The target is ribosome-binding factor A from Gammaproteobacteria.

Target sequence: MTQARTQRLESEIQRALATLIARELKDPRVGNVTITAVSIAADMATARVFFTPFASQHTPHEVRSGLTHAAGFLRGELGRRLALRYAPRLEFVFDESVEDAARLTSLINRAVAGAPAGAGATASQPAPGADPGPPETGAGPPGRCNP

Starting binder sequence: GYLEYYIPMGKITYRVRIEVRDGAVRIYVDGREVARLKVTDNVLIQLIVTKNNIIVRVFDKDRRETLTFTLTTDKDGNILYAFPDYKKLPPQ

The predicted pose of the binder on its target:
Amino acid sequence: MTQARTQRLESEIQRALATLIARELKDPRVGNVTITAVSIAADMATARVFFTPFASQHTPHEVRSGLTHAAGFLRGELGRRLALRYAPRLEFVFDESVEDAARLTSLINRAVAGAPAGAGATASQPAPGADPGPPETGAGPPGRCNP
Amino acid sequence: GYLEYYIPMGKITYRVRIEVRDGAVRIYVDGREVARLKVTDNVLIQLIVTKNNIIVRVFDKDRRETLTFTLTTDKDGNILYAFPDYKKLPPQ
């Protein structure tokens, strides 16, 4: 399989799983998870599904356990939704890089009257993410420079 | 209020705007509204940028509703997937 075809299949799996998890899973331990990447093994037998929890009162391990418990159901629905003859087995991996990524930015619930995030910043904030310099507008992930 | 971000994905830079207006969080990509969630004042908003993804997550704590917008690209920045997902979370 070419690299381009693999990337497209990975994105299709990511989209399908995000929807299936959001709409079909009832396990309260899973809550809302974000699928941050899918990596398909060369033999197409296994897909690693990287995730990060959102709005969860459970540890990442507990969330992973809930996802793993649902893996057979998700694999079956994935095969049907994508019309795959042989859907890959799903291995869920907590994506720790989201917390350490140079491009990661969190928008915290705002306490400013009526403004949802980042209120009070100057008229044009640099993009979030890694340490962007002022001339990076229109390029690079925006964000604060790391002083 | 709003926040606006210029996020490079490979060879393409996306302008992502997140604004609260008329009781909703609204998400724009390059000036087009791609998702919205009606919200109360008790809301969390998070932007996550990875190598191939721009993800905006919104959680309204009072309504226990979430919106996750994901824009996934290939290595050159072309969009492979861009879609919101909504979920009602169970009670605590």

All structures and all effects of sequence changes are computed predictions, not measurements.

## Candidate 1: Asn53Gln

Binder Asn53, on strand 6, hydrogen-bonds to target Gln14 and the backbone of target Thr36. With Asn53Gln, predicted affinity is diminished versus the starting design, which remains the current lead. The complex cannot be modelled with confidence, so the new contacts are unknown. Glutamine's extra methylene may push the amide out of register with its partners.

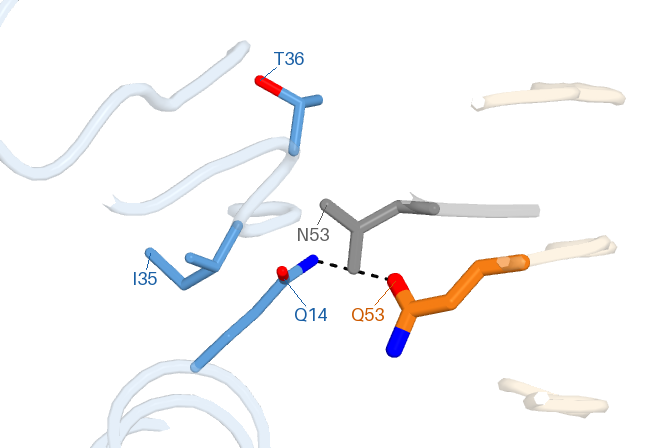
Asn53Gln is shown with the old side chain gray, the new one orange, and target Gln14, Ile35 and Thr36 blue. Dashes in these pictures mark polar contacts in a single prediction; the discussion ignores those that don't recur across predictions.

## Candidate 2: Thr66Asn

On strand 7, binder Thr66 rests against target Asn32 and hydrogen-bonds to it. Thr66Asn yields a binder predicted to grip about as firmly as the current lead. Asparagine keeps the hydrogen bond without the packing. As the binder shifts, its Arg57 gains a bond to target Asn32, while bonds to target Gln14 and Gly31 disappear. Gains and losses may cancel, and the swap is not kept.

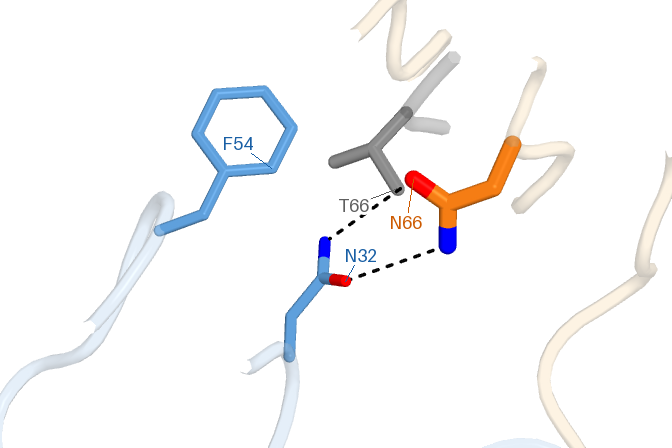
Thr66Asn is shown with target Asn32 and Phe54.

## Candidate 3: Val58Ile

Binder Val58, on strand 6, only grazes target Phe54. With Val58Ile, affinity is expected to stay put. Isoleucine makes the same marginal contact, so its added carbon probably finds little to bury against. Valine stays.

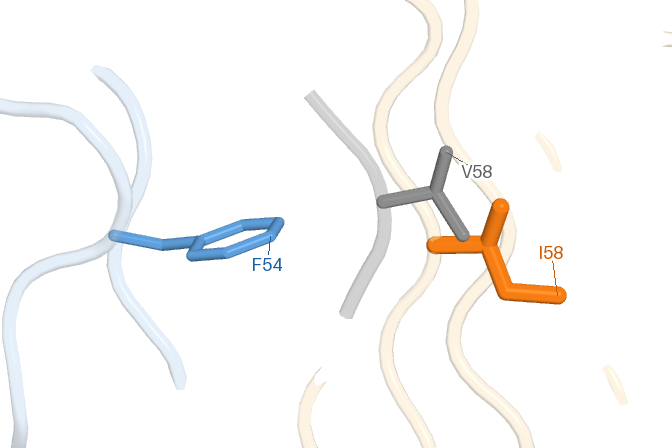
Val58Ile is shown with target Phe54.

## Candidate 4: Asp85Ile

Binder Asp85, on strand 8, hydrogen-bonds to Thr19 in a target helix. The prediction for Asp85Ile is greatly improved binding, and this candidate becomes the current lead.

Isoleucine gives up the hydrogen bond and sits against target Ala18. In the adjusted pose, binder Phe83 also reaches that alanine and binder Thr66 meets target Phe54, although binder Lys87 leaves target Ala22. This patch of helix probably suits a nonpolar group better than a carboxylate, which is costly to withdraw from water.

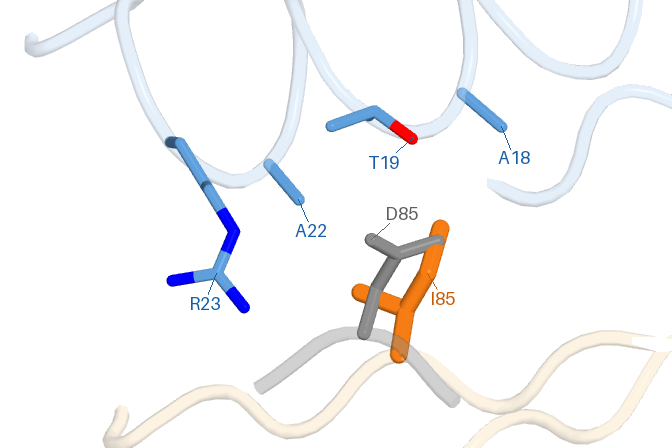
Asp85Ile is shown with target Ala18, Thr19, Ala22 and Arg23.

## Candidate 5: Val43Ile

Binder Val43, on strand 5, has no consistent contact with the target. Val43Ile retains the predicted affinity of the current lead. Isoleucine likewise finds no lasting partner, which probably explains the result, and the swap is set aside.

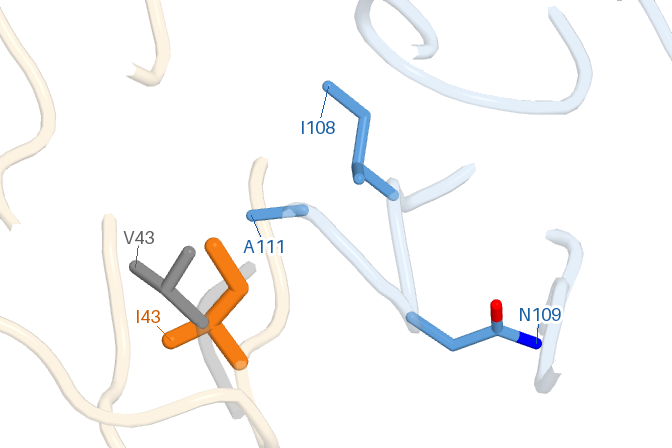
Val43Ile is shown with target Ile108, Asn109 and Ala111.

## Candidate 6: Arg57Phe

Binder Arg57, on strand 6, lies against target Thr34 and Phe54. It also hydrogen-bonds to target Thr34 and the backbone of target Thr52 and Pro53. Arg57Phe yields a binder predicted to grip far less firmly than the current lead, so arginine stays.

The ring contacts target Asn32 and Phe54 but cannot replace the guanidinium group's hydrogen bonds. Binder Thr66 also loses its bond to target Asn32. New packing elsewhere apparently cannot offset the loss of this polar network.

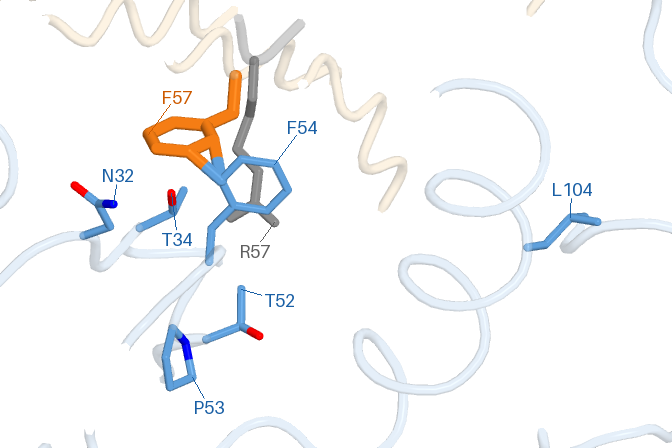
Arg57Phe is shown with target Asn32, Thr34, Thr52, Pro53 and Phe54.

## Candidate 7: Phe59Ile

Further along strand 6, binder Phe59 covers Phe54 and Ala55 in a target loop. With Phe59Ile, affinity is expected to fall sharply, and the current lead stands. Isoleucine still meets target Phe54 but misses Ala55, and binder Thr66 slips off target Phe54. A shorter, branched side chain probably cannot span the loop as a flat ring does.

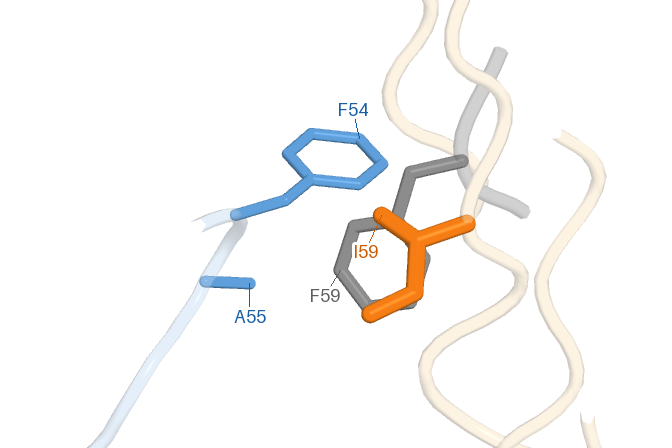
Phe59Ile is shown with target Phe54 and Ala55.

## Candidate 8: Ile45Val

Binder Ile45, on strand 5, leans on target Leu107. Modelled binding is essentially unaltered by Ile45Val, which is not carried forward. The smaller valine loses that contact and only brushes target Ser106, suggesting that this packing contributes little.

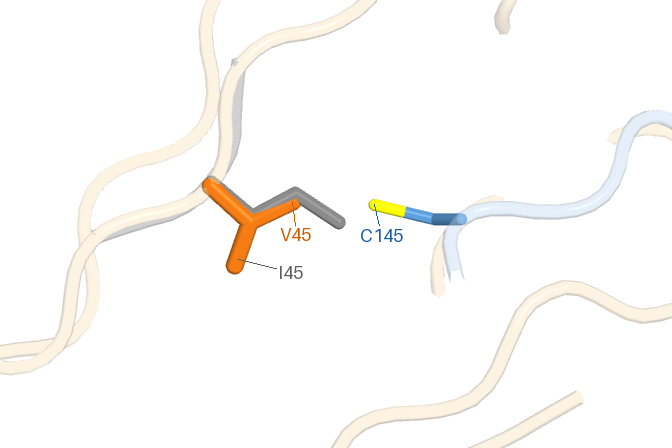
Ile45Val is shown with target Cys145, with the old binder overlaid on the new pose.

## Candidate 9: Thr68Tyr

Binder Thr68, on strand 7, is at the edge of contact with target Asn32, Thr34 and Phe54. Thr68Tyr diminishes predicted affinity versus the current lead and is dropped.

Tyrosine reaches target Ala18 and Thr34 and hydrogen-bonds to the backbone of target Ile35. However, binder Thr66 leaves target Phe54, and binder Tyr81 loses a hydrogen bond to target Glu12. Making room for the ring may cost more than its contacts return.

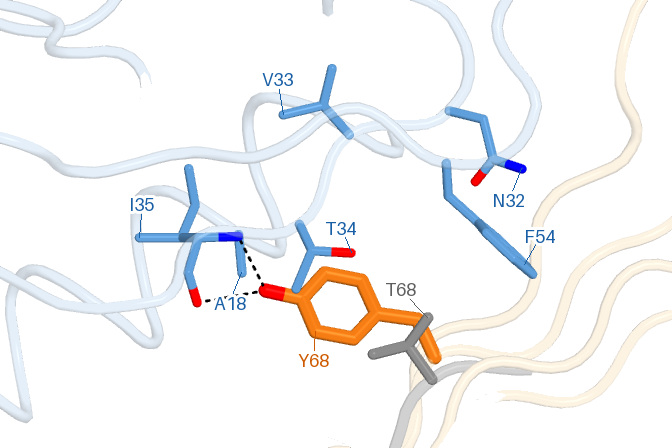
Thr68Tyr is shown with target Ala18, Asn32, Thr34, Ile35 and Phe54.

## Candidate 10: Tyr5Phe

In the current lead, binder Tyr5 on strand 1 skims target Thr105 and Arg144. Tyr5Phe yields a binder expected to hold the target just as firmly. Phenylalanine makes only faint contact with target Gln125, and the hydroxyl appears dispensable. The swap is not adopted.

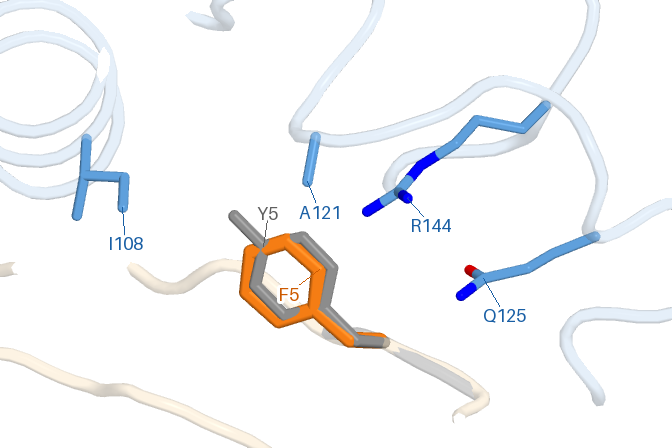
Tyr5Phe is shown with target Ile108, Gln125 and Arg144, with the old binder overlaid on the new pose.

## Candidate 11: Lys75Asp

Binder Lys75 sits in a loop, in slight contact with target Gln7. With Lys75Asp, affinity is expected to increase, making this candidate the current lead.

Aspartate hydrogen-bonds to Gln3 and Gln7 in the target's N-terminal helix, and binder Lys87 regains contact with target Ala22. The short carboxylate probably sits well for accepting hydrogen bonds from the glutamine amides, whereas the long, flexible lysine hardly engages them.

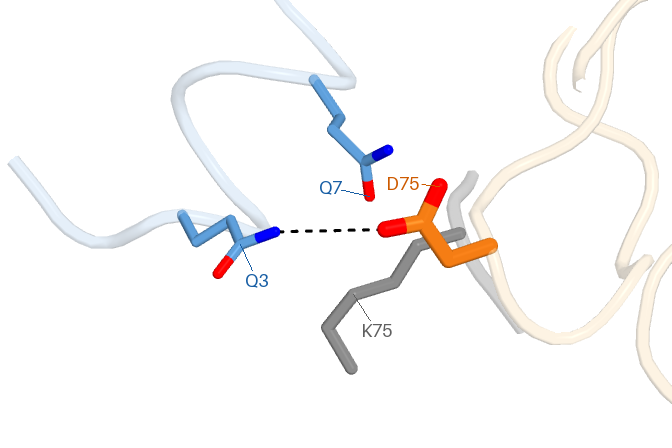
Lys75Asp is shown with target Gln3 and Gln7.

## Candidate 12: Val43Ile

Val43Ile recurs, now alongside binder Asp75, with the strand 5 valine still lacking a stable target partner. Predicted affinity is retained from the current lead. Isoleucine just reaches target Asn109, probably too lightly to matter, and valine again stays.

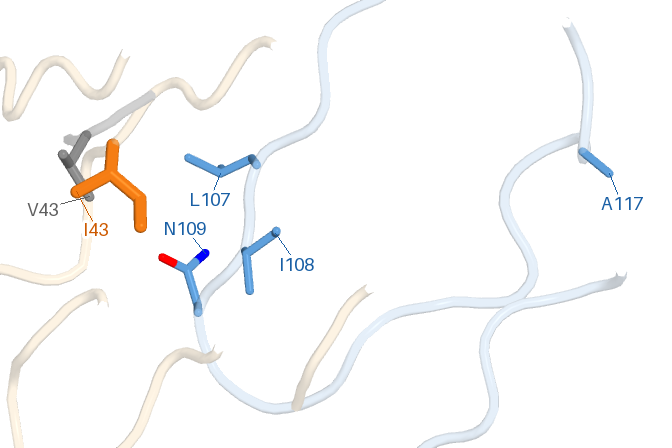
Val43Ile is shown with target Leu107, Ile108 and Asn109.

## Candidate 13: Asp41Lys

Binder Asp41, in a loop, grazes target Ala115 and Pro116. Asp41Lys yields a binder with about the same predicted grip as the current lead. Lysine merely brushes target Ala113, so charge seems unimportant at this peripheral site. The swap is not kept.

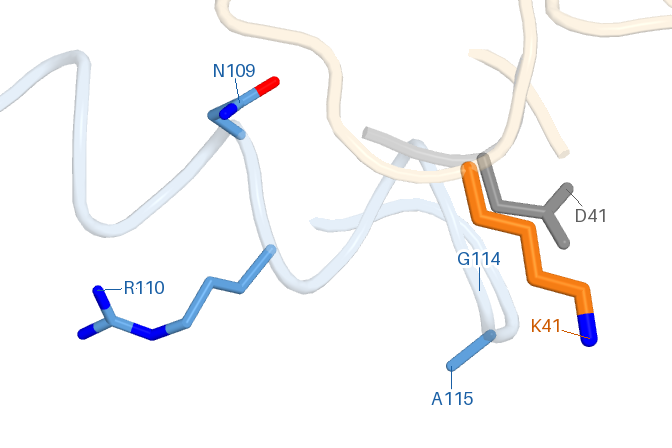
Asp41Lys is shown with target Asn109, Arg110, Gly114 and Ala115.

## Candidate 14: Gln46Met

Binder Gln46, on strand 5, lies against target Phe54. With Gln46Met, affinity is expected to drop far below that of the current lead, so glutamine stays.

Methionine keeps that contact and adds target Ala102, but its surroundings rearrange. Binder Arg57 trades its bond to the backbone of target Pro53 for bonds to target Asn32 and the Val33 backbone, while binder Thr66 lets go of target Asn32. The polar amide may help hold this cluster in a more favorable arrangement.

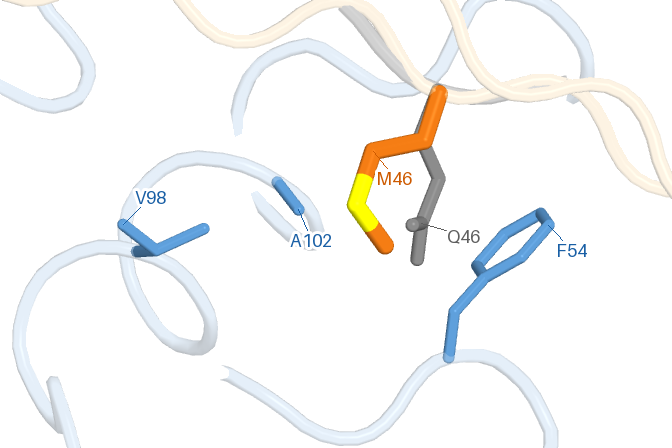
Gln46Met is shown with target Phe54, Val98 and Ala102, with the old binder overlaid on the new pose.

## Candidate 15: Ile48Ser

Binder Ile48, also on strand 5, presses against Val98 in a target helix. The prediction for Ile48Ser is impaired binding, leaving the current lead in place. Serine scarcely reaches the valine, and the lost hydrophobic contact is the likely cause.

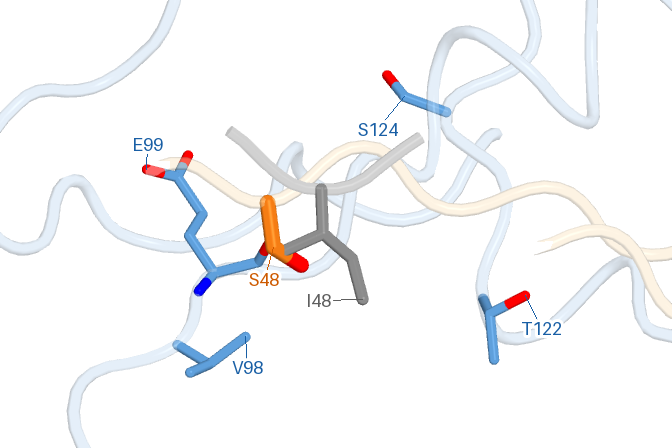
Ile48Ser is shown with target Val98 and Glu99.

## Candidate 16: Tyr81Asp

Binder Tyr81, on strand 8, lies across target Ser11, Glu12 and Arg15. Tyr81Asp improves predicted affinity over the current lead and is carried forward.

Aspartate stays against target Arg15 and forms a salt bridge with it. Binder Thr50 also gains a hydrogen bond to the backbone of target Thr36, and binder Leu89 replaces Thr66 in packing against target Asn32. Pairing with the arginine's positive charge is probably worth more than the ring's broader coverage.

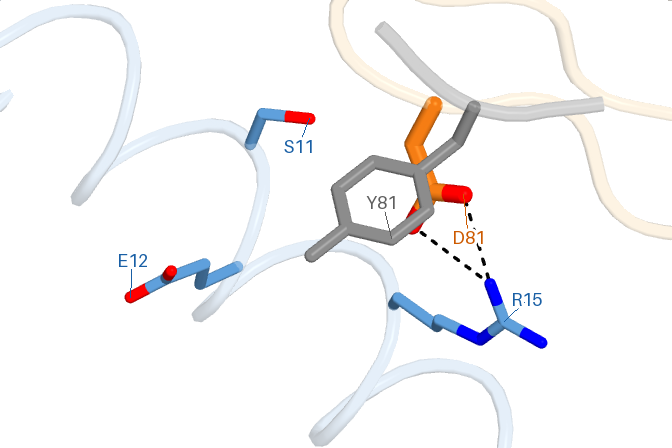
Tyr81Asp is shown with target Ser11, Glu12 and Arg15.

## Candidate 17: Leu3Tyr

Binder Leu3, on strand 1, contacts target Leu107 and Cys145. Leu3Tyr yields a binder predicted to grip about as firmly as the current lead, and leucine stays. Tyrosine preserves those contacts, adds target Ile108 and hydrogen-bonds to the backbone of target Leu107. The contacts do not explain why no gain follows.

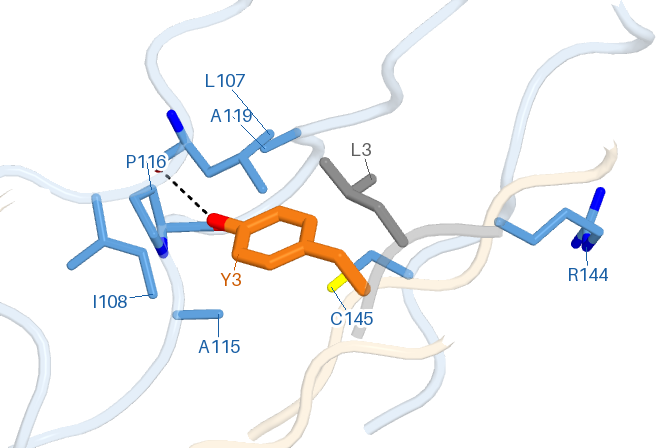
Leu3Tyr is shown with target Leu107, Ile108 and Cys145.

## The final design

The best design overall is candidate 16, which combines Asp85Ile, Lys75Asp and Tyr81Asp. Its interface is modelled with confidence, and its predicted binding is far better than that of the starting design.

Final binder sequence: GYLEYYIPMGKITYRVRIEVRDGAVRIYVDGREVARLKVTDNVLIQLIVTKNNIIVRVFDKDRRETLTFTLTTDDDGNILDAFPIYKKLPPQ

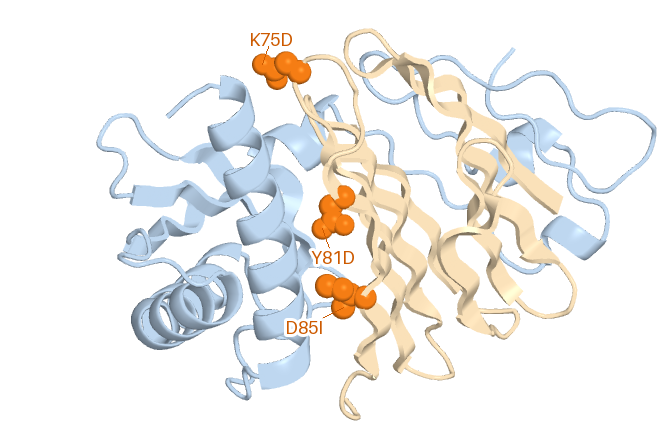
The final complex is shown with the target pale blue, the binder pale orange and the side chains that differ from the start as orange spheres.

## What the target wants from a binder

Along the target's N-terminal helix, the predictions favor matching each patch separately. That means a short hydrogen-bond acceptor at binder position 75 for target Gln3 and Gln7, a negative charge at 81 for target Arg15, and a nonpolar side chain at 85 for target Ala18.

Around target Phe54, they favor keeping the binder's hydrogen-bonding Arg57, aromatic Phe59 and polar Gln46, since the swap tried at each causes a large predicted loss. They also prefer the short amide of binder Asn53 for target Gln14 and Thr36, and hydrophobic bulk at binder position 48 for target Val98.

The changes to avoid are those that disturb this core, including a bulky ring at binder position 68, even when they add contacts. The swaps tried at binder positions 3, 5, 41, 43, 45, 58 and 66 make little predicted difference.